# Substitutions in a minibinder against a Marinomonas DUF1330 protein

The target was a DUF1330 domain-containing protein from an unclassified Marinomonas.

Target sequence: MEIPLPVFLLIEAVPDPEQTEALNRYLAKVPTVFQTYGAVTVASYDIASQLRSAKMNNSAQVQGEPVSRGIAVISFPDRESILALFNAPAYQALVPDRDLAFKQVAFYIGSEPL

Starting binder sequence: RYEEALRILEEAAEGIDDPNSFFGKLIAYSLKQAALEAGDDEQAREILERGSRSSNPALRNAARKVLRALQ

Computed backbone of the complex, before any changes:
Amino acid sequence: MEIPLPVFLLIEAVPDPEQTEALNRYLAKVPTVFQTYGAVTVASYDIASQLRSAKMNNSAQVQGEPVSRGIAVISFPDRESILALFNAPAYQALVPDRDLAFKQVAFYIGSEPL
Amino acid sequence: RYEEALRILEEAAEGIDDPNSFFGKLIAYSLKQAALEAGDDEQAREILERGSRSSNPALRNAARKVLRALQ
Repeated sequence: MEIPLPVFLLIEAVPDPEQTEALNRYLAKVPTVFQTYGAVTVASYDIASQLRSAKMNNSAQVQGEPVSRGIAVISFPDRESILALFNAPAYQALVPDRDLAFKQVAFYIGSEPL
Repeated sequence: RYEEALRILEEAAEGIDDPNSFFGKLIAYSLKQAALEAGDDEQAREILERGSRSSNPALRNAARKVLRALQ
């Protein structure tokens, strides 16, 4: 009965439209690496329909140039699996392409439910 | 160039069971970007239609979603 509840990784990502070659290289390998550590997508949202507030605008902000932003919730068996994934040589080898492929990417580890 | 991108995306899609997963949606985004970079609408449409007939379900679903979005 002692099986702990899963732990969730939240990913917030904004792809760089100028770097789709790097994105494709990342996508060729990262799903299998995530799966190796027990990742299962729980929810994935396309935030491209989210309207930008005027506070996020600058003078170059383009009305009708939506910034694609993804938010995903991914379950893992435990927090240790998430940390093992990000420390794995197989994932670390993909980090240069990840860093090229996204203007913004953030990873959040959820707390365990009470 | 389109050909190479499509080949790479087919390889990526083999690791994905759910086209609505995070990575499945990124495949669709990448395919949409490739279509937008095409030199003309006919070339973009032809490549997307080829993707929509791919033997890979994630790539097929992604290509079909992009085709609907561009209409």

All structures and effects on binding were estimated computationally, and none was measured in an experiment.

## Step 1: A to D at position 5, Y to H at position 29

In the starting binder, the first baseline, A5 grazed target N24 and Y29 packed against target P15, L23 and S68. Modeling suggested that, upon these substitutions, the binder lost affinity. D5 remained peripheral, H29 reached only P15, and binder Q33 left target T20. The smaller ring may have covered this patch less well.

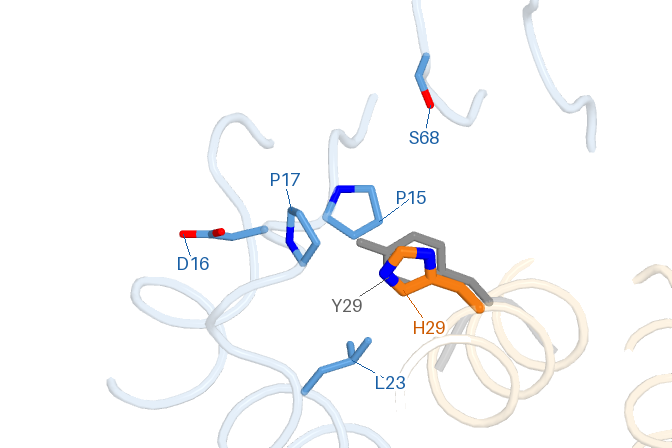
Y to H at position 29 near target P15, L23 and S68, with the old side chain gray, the new one orange and target residues blue. Here and below, any dashes link polar atoms that lie close in one sampled model; the discussion ignores those that don't recur across predictions.

## Step 2: K to F at position 25, S to N at position 30

Binder K25 lay against target S44 and hydrogen-bonded to its backbone, while binder S30 hydrogen-bonded to target N24. In this variant, the predicted association was weaker than in the baseline. N30 kept its bond and added another to the target T20 backbone. F25 shifted to target D46 and G70, and its inability to bond to S44 may have outweighed that gain.

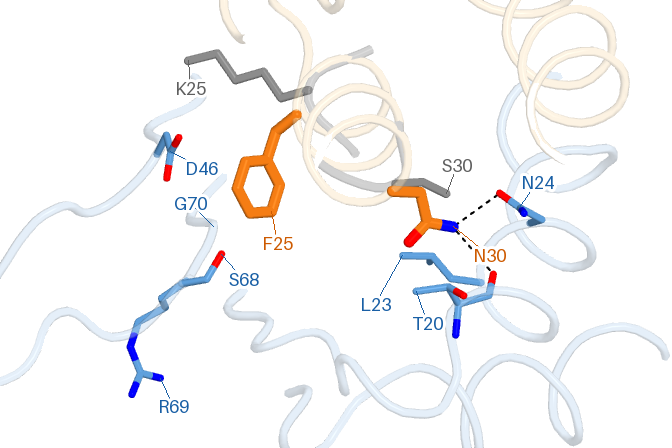
K to F at position 25 and S to N at position 30, near target T20, N24, D46 and G70.

## Step 3: I to T at position 8, N to H at position 61

Binder I8 rested on target N24, and binder N61 made no lasting contact. What these substitutions produced was tighter predicted binding, and both entered the baseline. T8 still met N24, while H61 stayed off the interface. Threonine may suit a polar neighbor better than isoleucine, but the contacts did not explain the gain.

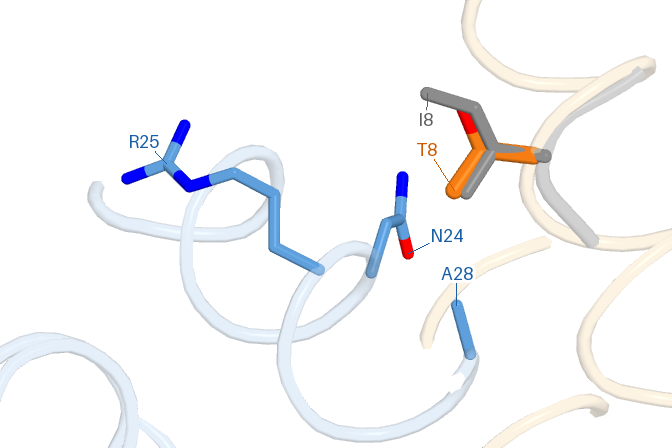
I to T at position 8, near target N24, R25 and A28.

## Step 4: T to A at position 8, F to N at position 23

Binder T8 touched target N24, and binder F23 lay against target L27, V30, P31 and F34. The variant was expected to bind far less avidly than the baseline. A8 still met N24, but N23 retained only L27, and contacts with target Q35 and T41 disappeared. A small amide was probably a poor cover for this hydrophobic patch.

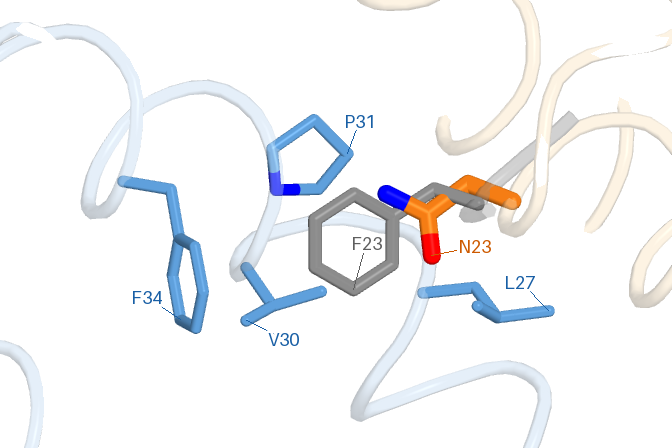
F to N at position 23, near target L27, V30, P31 and F34.

## Step 5: L to F at position 9, K to R at position 25

Binder L9 leaned on target N24, and binder K25 bonded to the target S44 backbone. By prediction, this variant probably bound less strongly. F9 stayed on N24, while R25 kept the backbone bond and added a salt bridge to target D46. These seemingly favorable contacts left the loss unexplained.

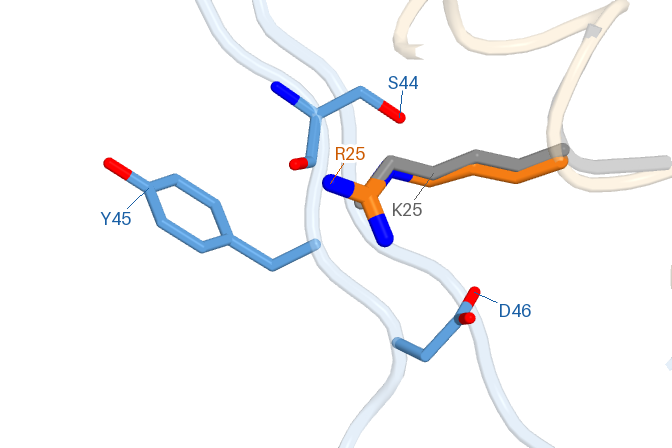
K to R at position 25, near target S44, Y45 and D46.

## Step 6: L to R at position 9, F to V at position 23

Binder L9 contacted target N24, and binder F23 covered the target patch from L27 to F34. Modeling suggested a large loss of affinity. The binder could not be placed reliably, so its contacts were unknown. Valine may have been too small for the patch, although the charge at position 9 could also have contributed.

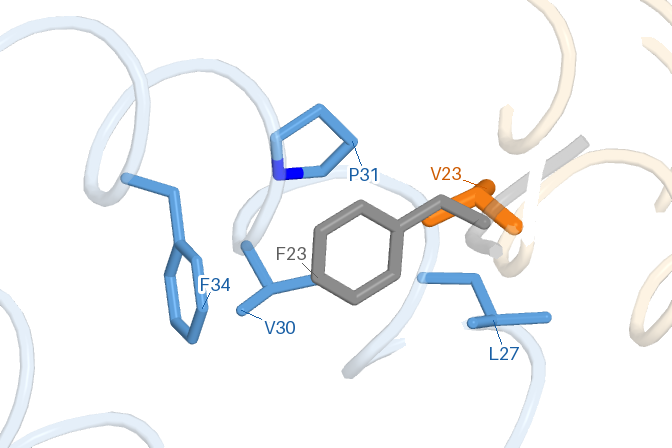
F to V at position 23, near target L27, V30, P31 and F34.

## Step 7: G to L at position 15, S to E at position 30

The backbone of binder G15, in a loop, hydrogen-bonded to target Q35, and binder S30 bonded to target N24. In this variant, the computed association was much weaker than in the baseline. L15 only brushed target A28, P31 and T32, while E30 packed against target T20 and L23. Both hydrogen bonds were gone, which plausibly explained the loss.

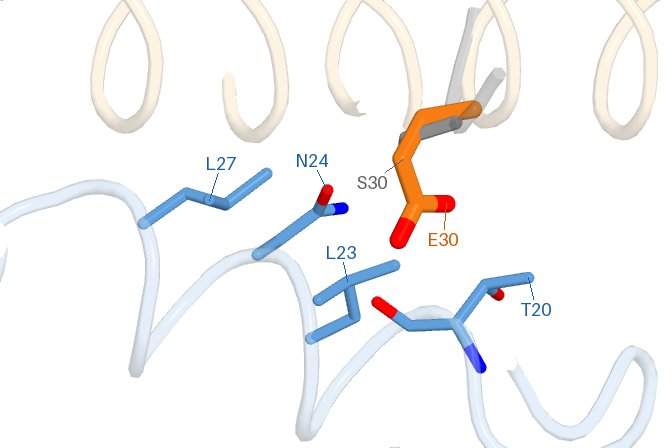
S to E at position 30, near target T20, L23, N24 and L27.

## Step 8: S to A at position 30, Q to R at position 33

Binder S30 bonded to target N24, and binder Q33 rested on target T20. The pair produced weaker predicted binding. R33 kept T20 and reached target P17, bonding to its backbone. A30 had no hydroxyl for N24, and binder F23 slipped off target L27, so the alanine seemed the likelier liability.

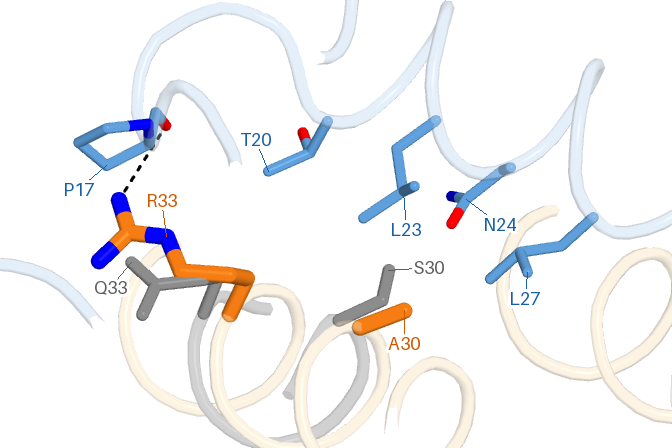
S to A at position 30 and Q to R at position 33, near target P17, T20 and N24.

## Step 9: A to D at position 12, E to W at position 37

Binder A12 sat against target L27, while binder E37 skimmed target P17 and T20. The variant was expected to bind far less avidly than the baseline. No dependable arrangement of the complex emerged. A charge beside leucine may have been costly, but the bulky tryptophan could not be excluded as a cause.

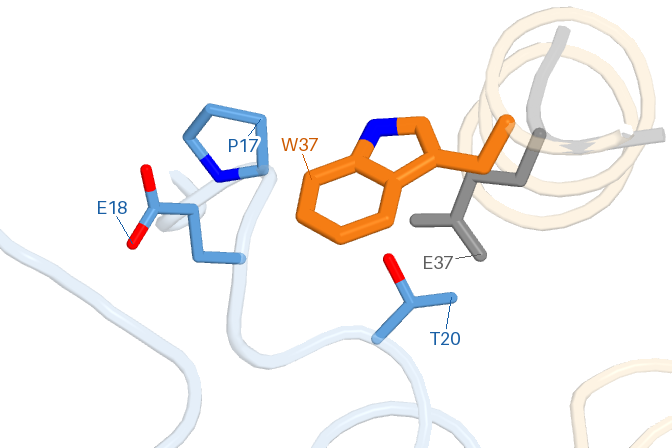
E to W at position 37, near target P17, E18 and T20.

## Step 10: A to S at position 12, L to M at position 26

Binder A12 and L26 both touched target L27, and L26 also reached target F102. According to the models, this variant probably bound much less strongly. S12 bonded to the target N24 backbone and met target L27 and A28, while M26 lost F102. Added polarity near L27 and reduced hydrophobic packing may both have mattered.

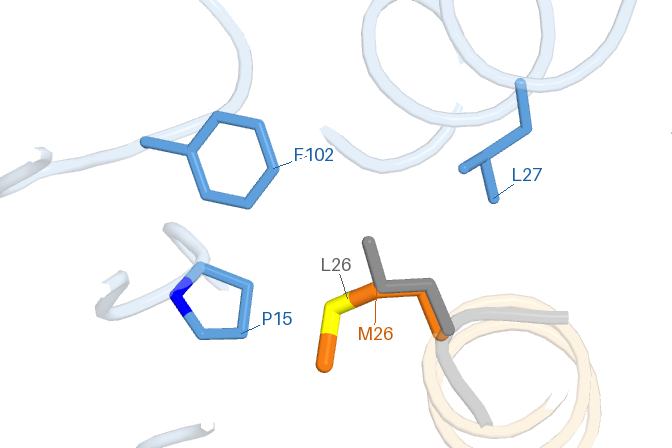
L to M at position 26, near target P15, L27 and F102.

## Step 11: S to P at position 21, Q to Y at position 33

Binder S21, in the loop preceding the second helix, touched target T41, and binder Q33 touched target T20. Modeling suggested that affinity fell sharply. The binder's placement became uncertain. Serine often stabilizes the start of a helix, a role that may have been lost, although tyrosine's effect was not separable.

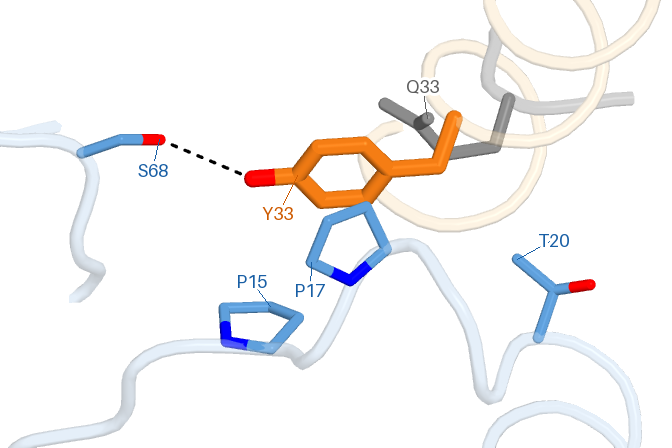
Q to Y at position 33, near target P15, P17, T20 and S68.

## Step 12: F to W at position 23, Q to R at position 33

Binder F23 covered target L27, V30, P31 and F34, and binder Q33 met target T20. In this variant, the predicted association was about as strong as in the baseline, which was retained. W23 exchanged target L27 for target Y26, and R33 added target P17. Another aromatic ring apparently could cover the patch, though opposing effects may have canceled.

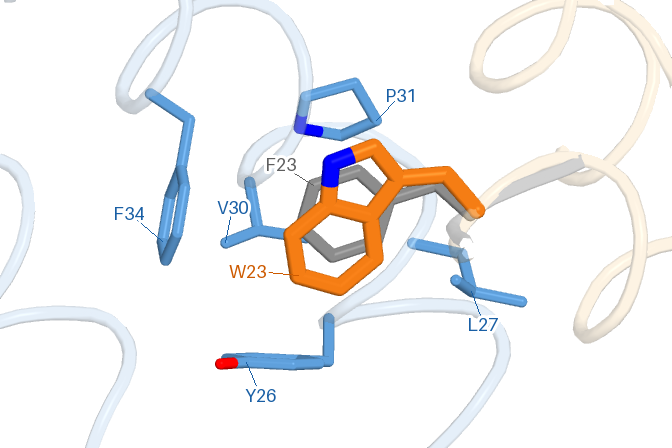
F to W at position 23, near target Y26, L27, V30, P31 and F34.

## Step 13: A to L at position 12, Y to R at position 29

Binder A12 adjoined target L27, and binder Y29 lay on target P15 and L23. These substitutions produced much weaker predicted binding, with no trustworthy position for the binder. Leucine may have crowded a tight site, and arginine may have matched the nonpolar surface less well than tyrosine.

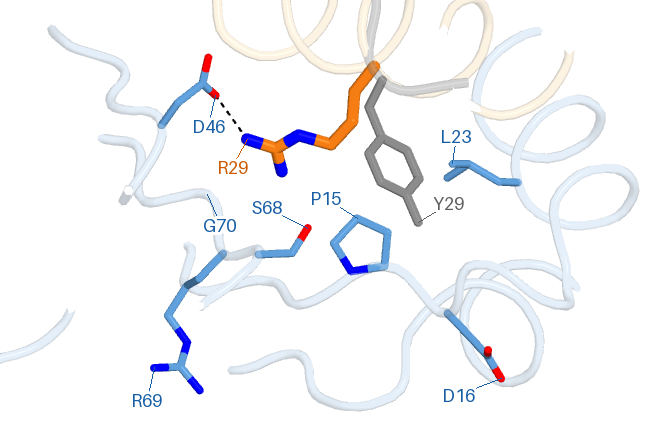
Y to R at position 29, near target P15, L23, D46 and S68.

## Step 14: T to V at position 8, Q to N at position 33

Binder T8 contacted target N24, and binder Q33 contacted target T20. The variant was expected to bind less avidly than the baseline. V8 stayed on N24, but N33 only grazed target P17 and T20. Shorter reach at position 33, or removal of the hydroxyl at position 8, could have been responsible.

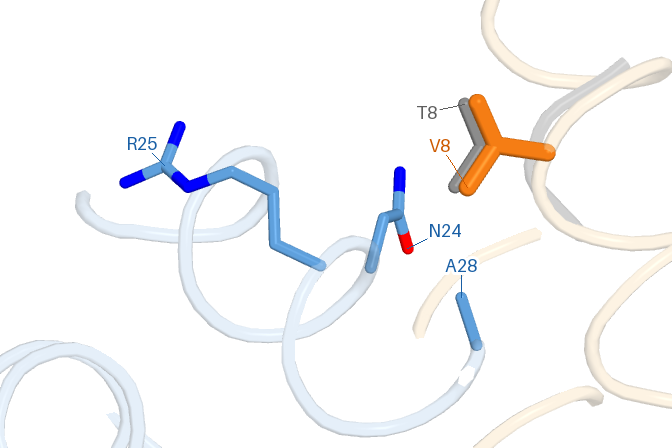
T to V at position 8, near target N24, R25 and A28.

## Step 15: Q to R at position 33, Q to E at position 43

Binder Q33 rested on target T20, while binder Q43, in the third helix, had no persistent contact. By prediction, this variant probably bound more strongly, and it became the baseline. R33 spanned target P17 and T20, and E43 remained off the interface. Arginine's reach may have helped, but its different outcomes in steps 8 and 12 showed that the accompanying substitution mattered.

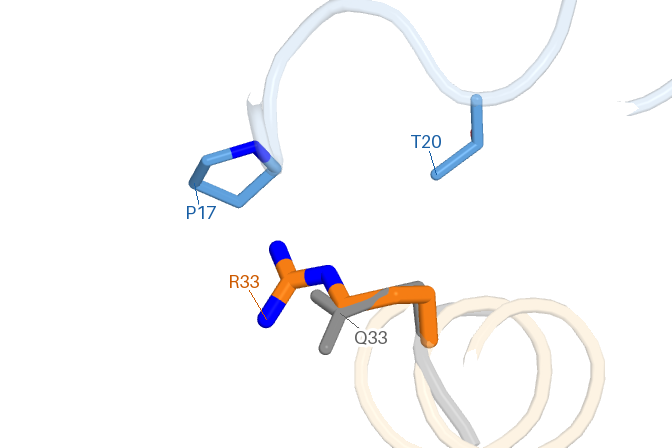
Q to R at position 33, near target P17 and T20.

## Step 16: G to M at position 15, F to Y at position 22

Binder G15 bonded through its backbone to target Q35, and binder F22 packed against I11, A13 and A72 on the target's strands. Modeling suggested that the binder lost affinity. M15 lost the Q35 bond, while Y22 traded A13 for target I74 and made a backbone bond to target T41. Losing the loop's bond or bringing a hydroxyl into a nonpolar site may have been unfavorable.

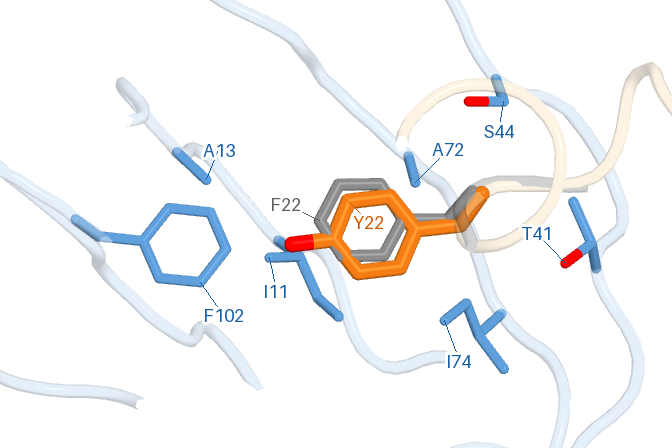
F to Y at position 22, near target I11, A13, T41, A72 and I74.

## Step 17: S to V at position 21, F to W at position 23

Binder S21 touched target T41, and binder F23 covered the target patch from L27 to F34. In this variant, the computed association was far weaker than in the baseline. V21 kept T41, but W23 lost L27 and binder F22 lost target A13. Because tryptophan had been tolerated in step 12, replacing serine was the likelier cause, consistent with step 11.

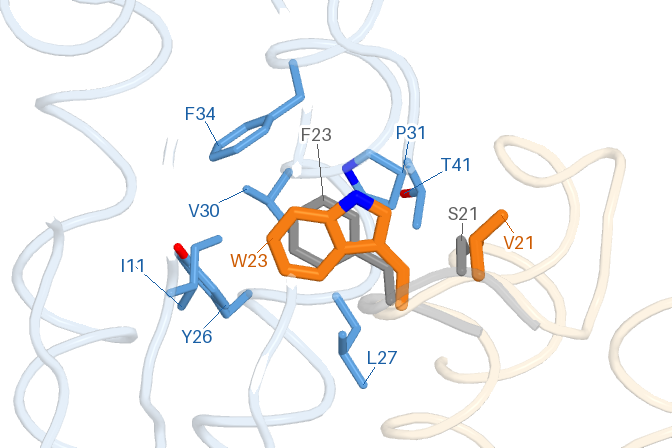
S to V at position 21 and F to W at position 23, near target V30, P31, F34 and T41.

## Step 18: A to L at position 5, L to I at position 26

Binder A5 was only marginally in contact with target N24, while binder L26 bridged target L27 and F102. The pair produced weaker predicted binding. L5 remained peripheral, I26 exchanged F102 for target L23, and binder F22 lost target A13. As methionine had also missed F102, leucine's particular shape appeared to matter.

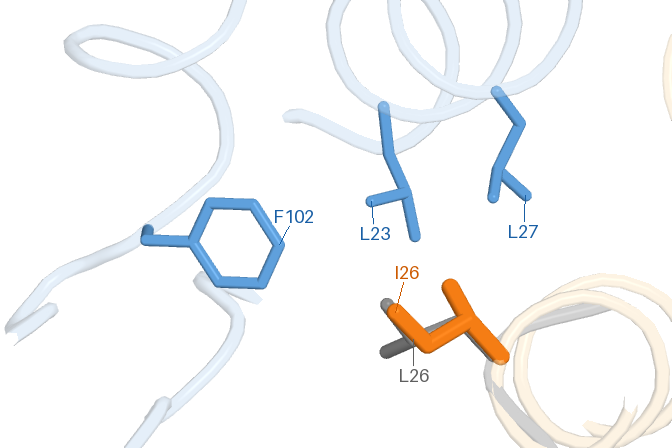
L to I at position 26, near target L23, L27 and F102.

## Step 19: Y to V at position 2, E to K at position 14

Neither Y2 nor E14, in the binder's first helix, contacted the target consistently. The variant was expected to bind more avidly than the baseline, and both substitutions were kept. V2 stayed clear, and K14 brushed target A28. Binder A12 moved from target L27 to N24, binder I27 engaged target L27, and binder L9 and E11 lost their contacts. The helices may have settled differently, but the contacts offered no clear explanation.

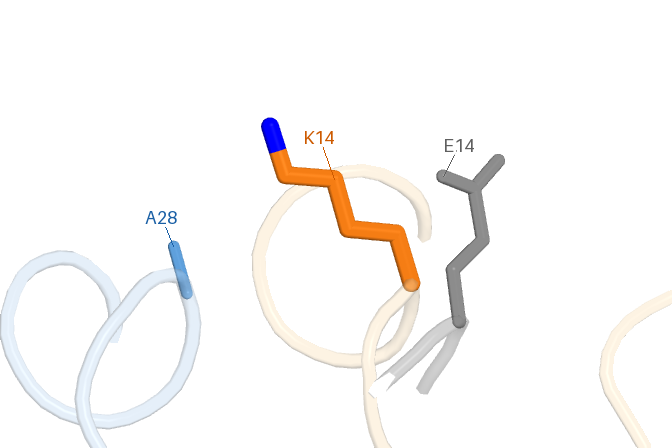
E to K at position 14, near target A28.

## Final design

The best design combined the substitutions from steps 3, 15 and 19. It was predicted to bind far more strongly than the starting binder, with a confidently modeled interface.

Final binder sequence: RVEEALRTLEEAAKGIDDPNSFFGKLIAYSLKRAALEAGDDEEAREILERGSRSSNPALRHAARKVLRALQ

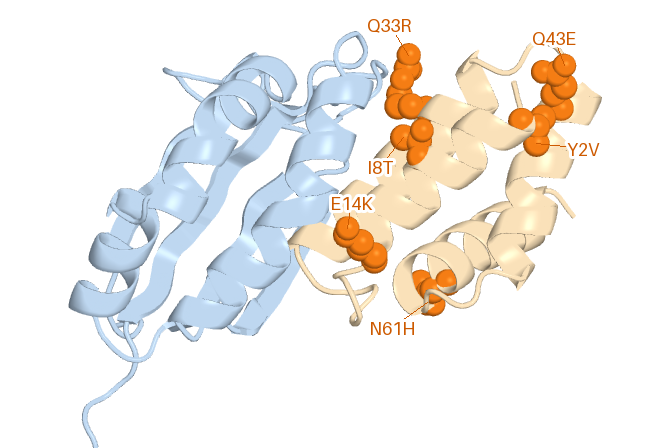
The final complex, with the target pale blue, the binder pale orange and side chains differing from the start as orange spheres.

## What the predictions favored

Substitutions were always paired, so preferences at individual positions remained inferences. The binder's second helix carried most of the interface, and the predictions favored its original hydrophobic residues. These were F22 against target I11, A13 and A72; an aromatic residue at position 23 against target L27, V30, P31 and F34; L26 reaching target F102; and Y29 over target P15, L23 and S68. Binder I16 and I27 added packing against target P31 and L27, respectively.

Around this core, the predictions favored small polar T8 and hydrogen-bonding S30 beside target N24, K25 beside target S44, and the long side chain of R33 toward target P17. They also favored keeping binder A12, G15 and S21.

The changes to avoid, by these predictions, were small or polar replacements for binder F23, larger or polar residues at position 12, bulk at position 15, and proline or valine at position 21. New hydrogen bonds or salt bridges did not by themselves secure better predicted binding, and every predicted gain left the binder's hydrophobic anchor residues in place.